# Nanobody designs against a Tol-Pal thioesterase

The target is the Tol-Pal system-associated acyl-CoA thioesterase from Gammaproteobacteria.

Target sequence: MEQKIDTFELPIRVYYEDTDAGGIVYHSTYLNFMERARTEWLMAKGVNLNTHAATANEMFVVRKLEIEYLQPAYLCDDLVVRSSIIKRSRTRALFEQIIMRNDEVLTKGIVEIVALDVESRRPKALPKFF

Starting nanobody, numbered sequentially along the chain: QVQLVESGGGLVQAGGSLRLSCAASGRSFSSYVFAWFRQAPGKEREFVAAVLRSGSTNYADSVKGRFTISRDNAKNTVFLQMNSLKPEDTAVYYCAASRGGVLVGNENSYDYWGQGTQVTVSS

Predicted structure:
Amino acid sequence: MEQKIDTFELPIRVYYEDTDAGGIVYHSTYLNFMERARTEWLMAKGVNLNTHAATANEMFVVRKLEIEYLQPAYLCDDLVVRSSIIKRSRTRALFEQIIMRNDEVLTKGIVEIVALDVESRRPKALPKFF
Amino acid sequence: QVQLVESGGGLVQAGGSLRLSCAASGRSFSSYVFAWFRQAPGKEREFVAAVLRSGSTNYADSVKGRFTISRDNAKNTVFLQMNSLKPEDTAVYYCAASRGGVLVGNENSYDYWGQGTQVTVSS
């Protein structure tokens, strides 16, 4: 299976805290895995998360999220979050985020990110690294 | 945590083929993303191909359709099959690996590097 050169891949291990009493990952926890992957993607692009809002006067927020749960993840699973940008405009980007166990797709997400001006709280142009 | 040793480089005529191998020693081969990068004299090192943990592959546009990356988890080896070689493919080829988050085409995402193997394509 061929992926785009700008694909980002993050390994994640499922721990007790991620699961219910039956060892199944909570539906909301997949959103946290996707957020971790987007955070790591920003750091891989060179963003200093501690200072970015102050130095660049911009922040990134989720405007919309669509998620499809196909198969459950379980305690001790080794997962991979594969992330790529599938569409962009001046102020918004759509991430496709796929959570996999080996080659099996467990969860799919389409996540719309908006760049905001920190002072005005209004949309601003995405930086070029998107 | 992993050591990488490339082999299979050499001199080949344009239109020919070579197969590069990257032997990985250490633990947890299946947890790594592996990639090939190359560097021609006087140029910056560039991405060639990657094989992800899932087995999915990525290629630079300049090699797509001619090169195939693969991994053999039983033998702890990564391969780059290079067909229809051109003089422009002449470079030192490096195997690289990462266990963490990886921006696939970005050399800064890779923590472990081999010493490289020379590929020379004559016209």

All structures here are computer models, and their binding effects are predicted rather than measured.

## 1. Y59S

The binder's Y59, in CDR2, has no lasting contact with the target. What happens when serine replaces it?

Predicted affinity is essentially unchanged, and the starting design remains the incumbent, the best so far. S59 makes no lasting contact either, which suggests that the aromatic ring contributes little to this interface.

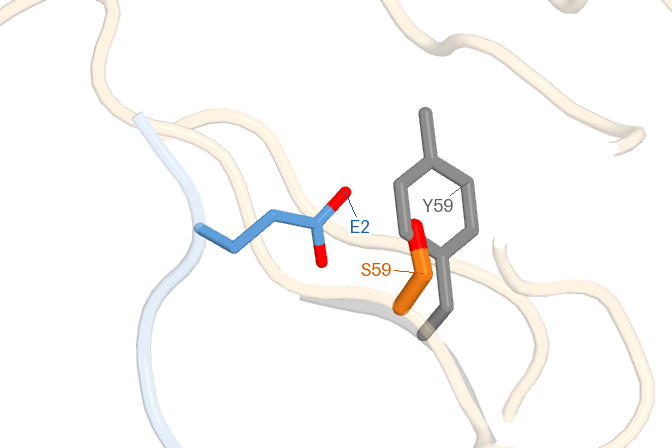
Y59S is shown near target E2, with the old side chain gray, the new one orange and target residues blue. In every panel, a dashed line is a polar contact in that particular model; the text follows the consensus of the predictions, so the two can differ.

## 2. N58L+N108D

In the binder, CDR2's N58 only grazes target K4, I5 and T7, while CDR3's N108 has no regular partner. How do leucine and aspartate fare in their places?

The pair is predicted to stabilize the complex, and both swaps enter the incumbent. L58 rests against target K4, whose long carbon chain can suit a nonpolar neighbor. D108 still has no partner. The visible change is at 58, but neither swap is tested alone, so the credit cannot be divided.

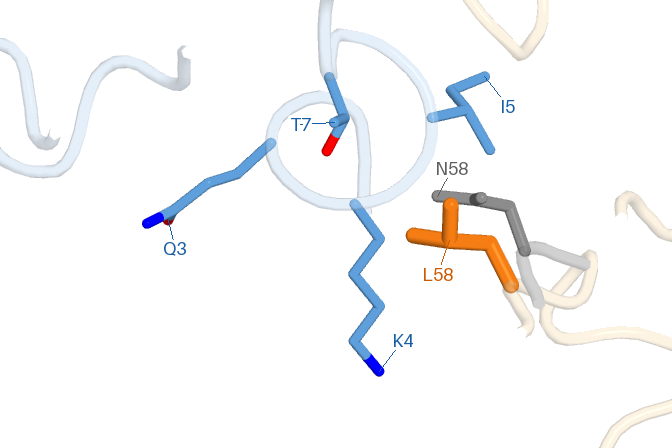
N58L is shown with target Q3, K4, I5 and T7.

## 3. L52F+L58H

The binder's CDR2 leucines, L52 and L58, lie against target E9 and K4, respectively. What follows from giving both positions a ring?

Predicted affinity falls steeply, and the incumbent stays. No reliable binding arrangement emerges, so the new contacts are unknown. A rigid ring may fit poorly where leucine sat, but either swap could be responsible.

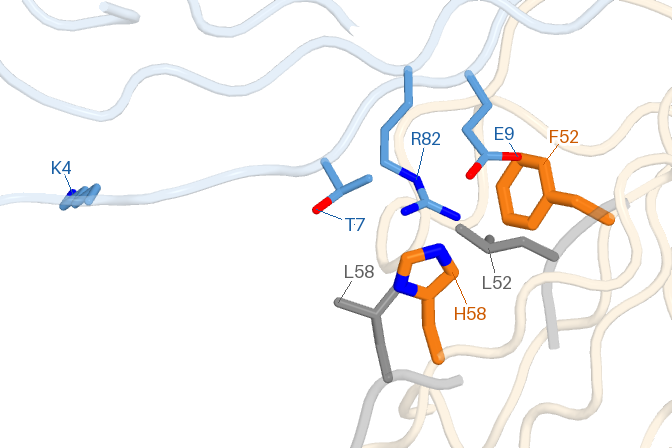
L52F+L58H is shown with target K4, T7, E9 and R82.

## 4. S54D

The binder's S54, in CDR2, hydrogen-bonds to target R82 and touches M100. What does a negative charge do here?

The modelled interaction gets stronger, and D54 joins the incumbent. It forms a salt bridge with target R82 and sits against D103, though it also comes close to the target's negatively charged E9. Pairing with the arginine probably outweighs that repulsion.

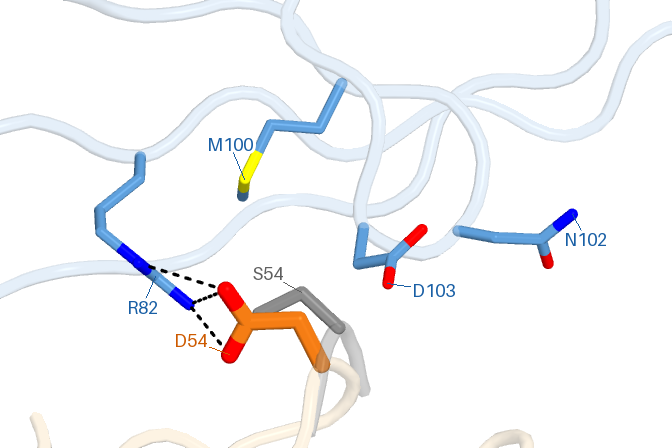
S54D is shown with target R82, M100, N102 and D103.

## 5. V33K

V33, in the binder's CDR1, just brushes target E9. How does lysine compare?

This design is expected to be a much weaker binder and is set aside. The model cannot place it on the target with confidence. Lysine could in principle pair with glutamate, but a long, charged side chain may be hard to accommodate in the space of a compact valine. A nearby opposite charge does not guarantee a salt bridge.

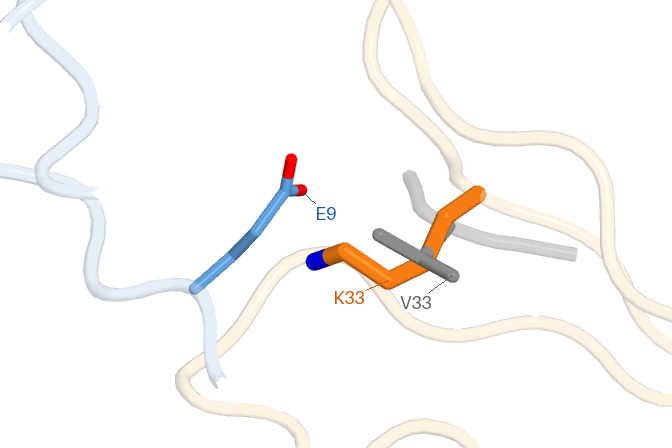
V33K is shown with target E9.

## 6. G100K

The binder's G100, in CDR3, makes only glancing contact with target E9 and P11. What does lysine do at this position?

Predicted affinity holds about level, so the incumbent keeps its glycine. K100 skims the same residues without forming a salt bridge, and binder L58 loses its contact with target K4. The added side chain seems to find room but no useful partner.

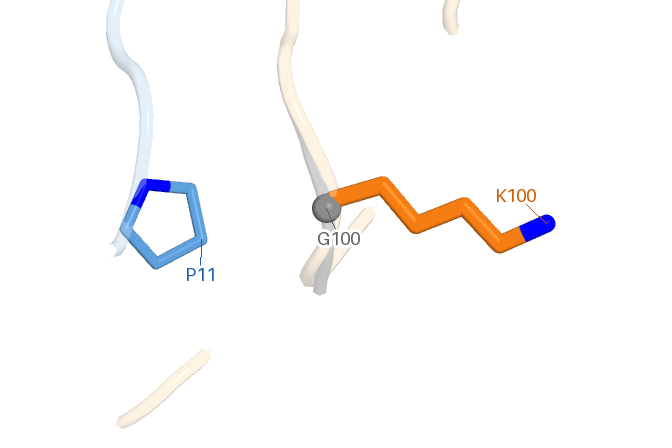
G100K is shown with target P11.

## 7. G101Q

Next along CDR3, the binder's G101 lightly touches target F8, E9, L10 and P11. What is the effect of glutamine?

The modelled interaction is about as strong as before, and the swap is not kept. Q101 settles against target F8, L10 and E40 and hydrogen-bonds to E40. Elsewhere, binder L58 loses its contact with target K4, and the framework's K64 loses a salt bridge with target E2. These gains and losses may cancel, so new local contacts need to be weighed against the whole interface.

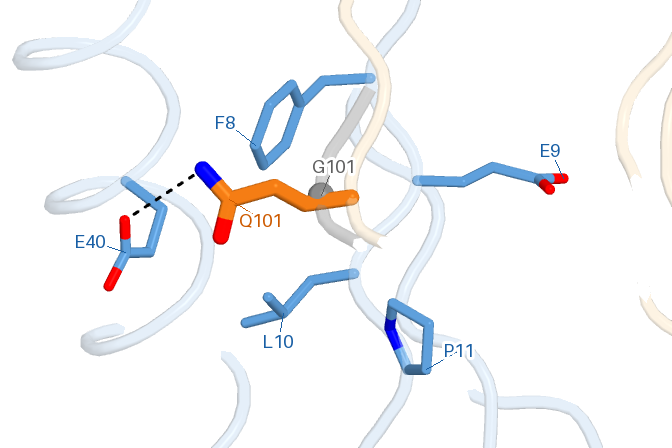
G101Q is shown with target F8, E9, L10, P11 and E40.

## 8. L52D

In the incumbent, binder L52 lies against both E9 and R82 of the target. How does aspartate fare between these opposite charges?

The swap is predicted to destabilize the complex severely, and L52 stays. No dependable bound structure results. Aspartate gives up leucine's nonpolar surface and would add negative charge near target E9 and the binder's own D54. Either effect could contribute.

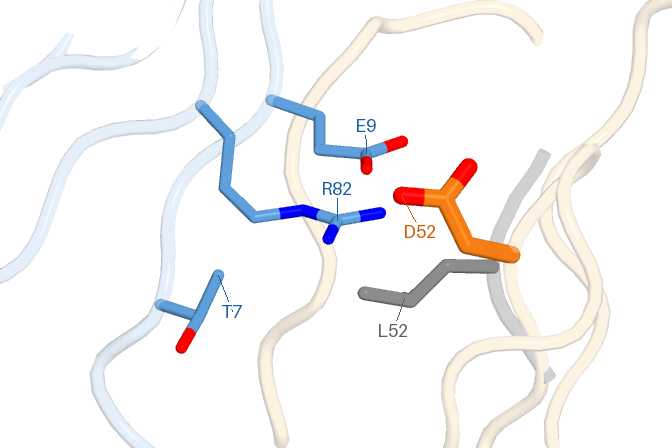
L52D is laid onto the incumbent's pose, with target T7, E9 and R82.

## 9. R53Y

The binder's R53, in CDR2, forms a salt bridge with target E9 and leans on P11. What happens with tyrosine instead?

Predicted affinity is lower, and the incumbent retains R53. Y53 lies against target E9, P11 and V80 but has no charge for a salt bridge. Binder L52 also loses contact with target R82, while D54 no longer sits close to E9. The ring's packing and the eased repulsion apparently fail to make up for the lost charge pair.

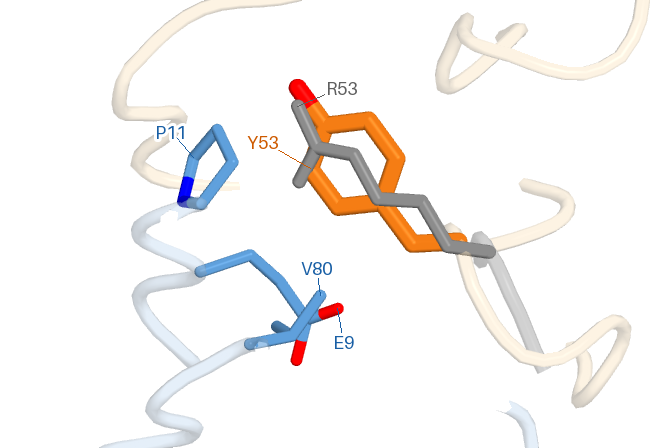
R53Y is shown with target E9, P11 and V80.

## 10. L52S

Binder L52 still rests against target E9 and R82. What does a small, uncharged serine do there?

Predicted affinity falls sharply, the binding arrangement becomes uncertain, and the design is dropped. Since serine carries no charge, repulsion alone is unlikely to explain the losses at 52. Both serine and aspartate remove nonpolar bulk, and the phenylalanine design, though it carries another swap, is consistent with shape mattering too.

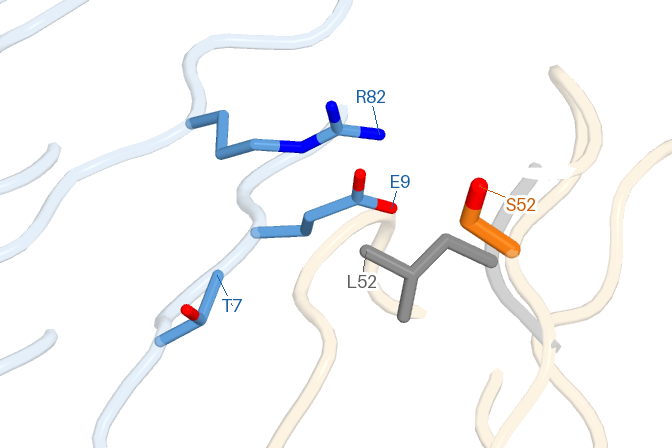
L52S is laid onto the incumbent's pose, with target T7, E9 and R82.

## 11. L58V

The binder's L58 sits against target K4. How does the shorter valine compare?

The swap is predicted to stabilize the complex, and this design becomes the incumbent. V58 contacts target Q3 and I5 in place of K4. Binder S56 gains a contact with target Q3, while L52 loses the one with R82. A smaller side chain may let CDR2 fit better against the target's N-terminal segment.

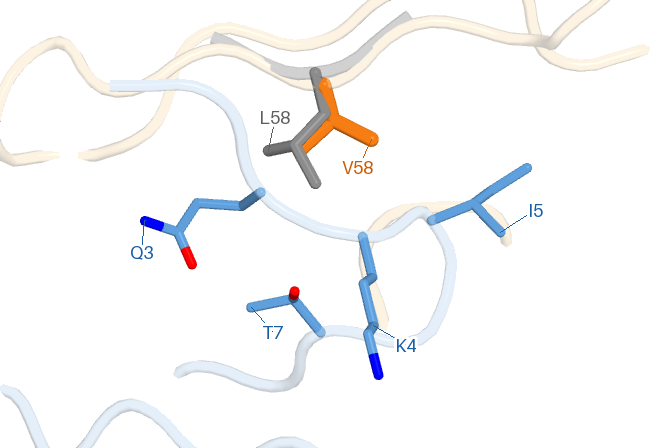
L58V is shown with target Q3, K4, I5 and T7.

## 12. G100E

Binder G100 remains at the fringe of target E9 and P11. What is the effect of glutamate?

Predicted affinity hardly moves, and the incumbent is unchanged. E100 only brushes the same residues. With lysine and glutamate both tolerated, a side chain here probably stays too far from E9's charge to matter.

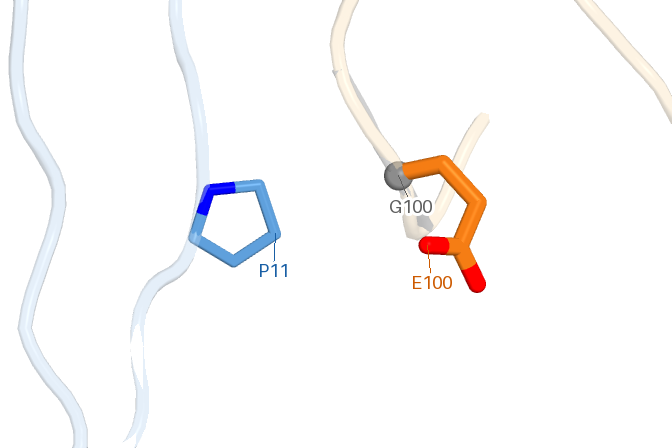
G100E is shown with target P11.

## 13. V58A

The binder's V58 lies against target Q3 and I5. What comes of trimming it to alanine?

The modelled interaction is about the same, so V58 stays. A58 merely grazes target Q3, K4 and I5. That makes valine's own packing an unlikely source of its advantage over leucine. Being compact seems to matter more.

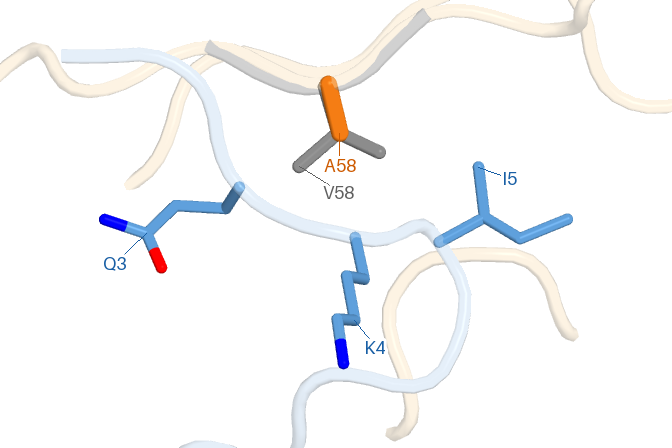
V58A is shown with target Q3, K4 and I5.

## 14. R53Y+S56R

In the binder's CDR2, R53 pairs with target E9 and touches P11, while S56 touches Q3 and hydrogen-bonds to R82. What happens with tyrosine at 53 and arginine at 56?

The design is expected to be a far weaker binder and is not kept. Y53 again contacts target E9, P11 and V80 without a salt bridge. R56 reaches target M1 and Q3, but replaces the hydrogen bond to R82 with a nearby like charge. Binder K64 gains packing against target E2. R53Y alone costs less, which suggests that R56 adds to the predicted loss, although that comparison comes from a design with L58.

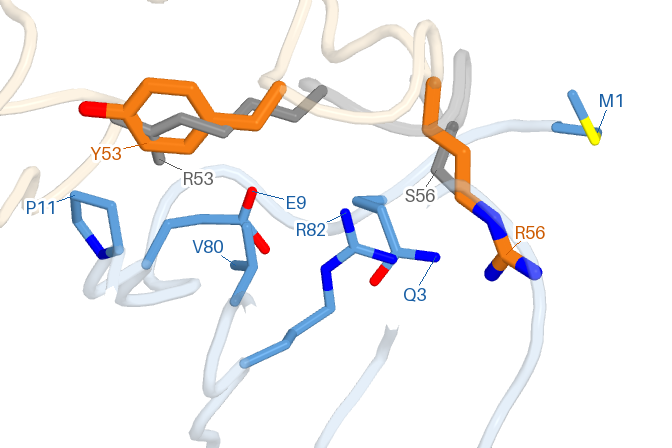
R53Y+S56R is shown with target M1, Q3, E9, P11, V80 and R82.

## 15. V102L+V104N

In the binder's CDR3, V102 and V104 make main-chain hydrogen bonds with the backbone of target E9 and T7, respectively, and V104 also rests on T7. How do leucine and asparagine fare here?

Predicted affinity is much lower, no convincing complex is modelled, and the incumbent stands. The new residues have the same backbone groups, but valine's branching favors the extended shape that such bonds need. Losing that preference, or the packing on T7, could explain the result. The swaps cannot be judged separately.

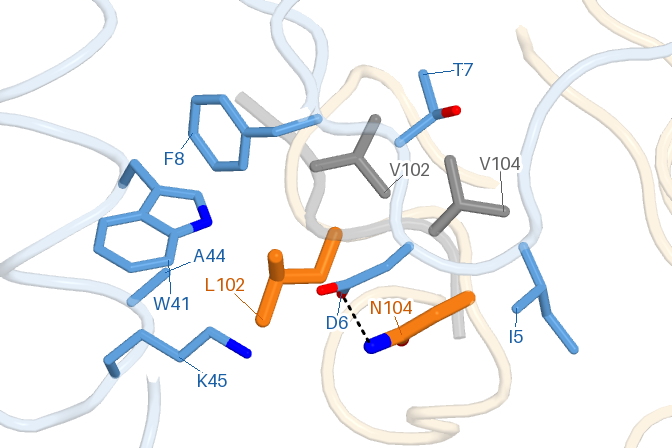
V102L+V104N is shown with target I5, D6, T7, F8, W41, A44 and K45.

## What this target wants from a binder

The best design overall is design 11, which carries S54D+N58V+N108D relative to the start. Its predicted affinity is much higher than the starting nanobody's, and its interface is modelled with confidence.

Final sequence: QVQLVESGGGLVQAGGSLRLSCAASGRSFSSYVFAWFRQAPGKEREFVAAVLRDGSTVYADSVKGRFTISRDNAKNTVFLQMNSLKPEDTAVYYCAASRGGVLVGNEDSYDYWGQGTQVTVSS

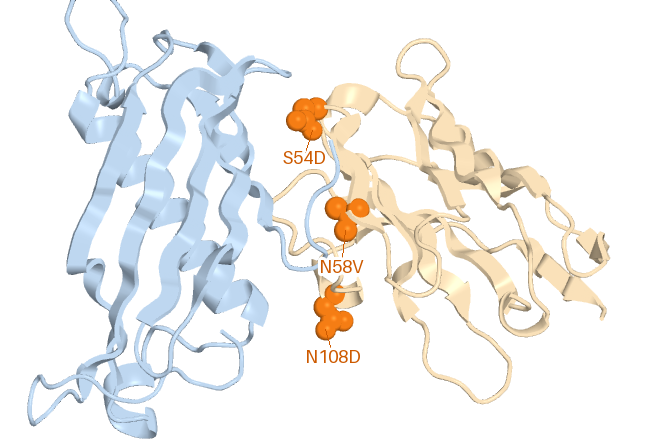
The final complex is shown with the target pale blue, the binder pale orange and the side chains that differ from the start as orange spheres.

The predictions favor a binder that runs along the target's N-terminal stretch, backbone to backbone. In CDR3, V102, V104 and G105 bond to target E9, T7 and I5, while L103 lies against D6, F8 and K45. In CDR2, T57 bonds to the backbone of target M1 and Q3. From the framework, F47 covers target I5 and K64 forms a salt bridge with E2.

The favored CDR2 side chains are leucine at 52, arginine at 53 to pair with target E9, aspartate at 54 to pair with target R82, and serine at 56 to hydrogen-bond to that same arginine. Position 58 suits a compact valine or alanine. Binder positions 59, 100 and 101 tolerate the swaps tried without predicted gain, and D108's own contribution is unresolved.

The models argue against lysine at binder position 33, small polar residues at 52 and giving up the charge at 53. On the weaker evidence of paired swaps, they also discourage rings at 52 and 58 together, a positive charge at 56 beside target R82, and replacing both V102 and V104.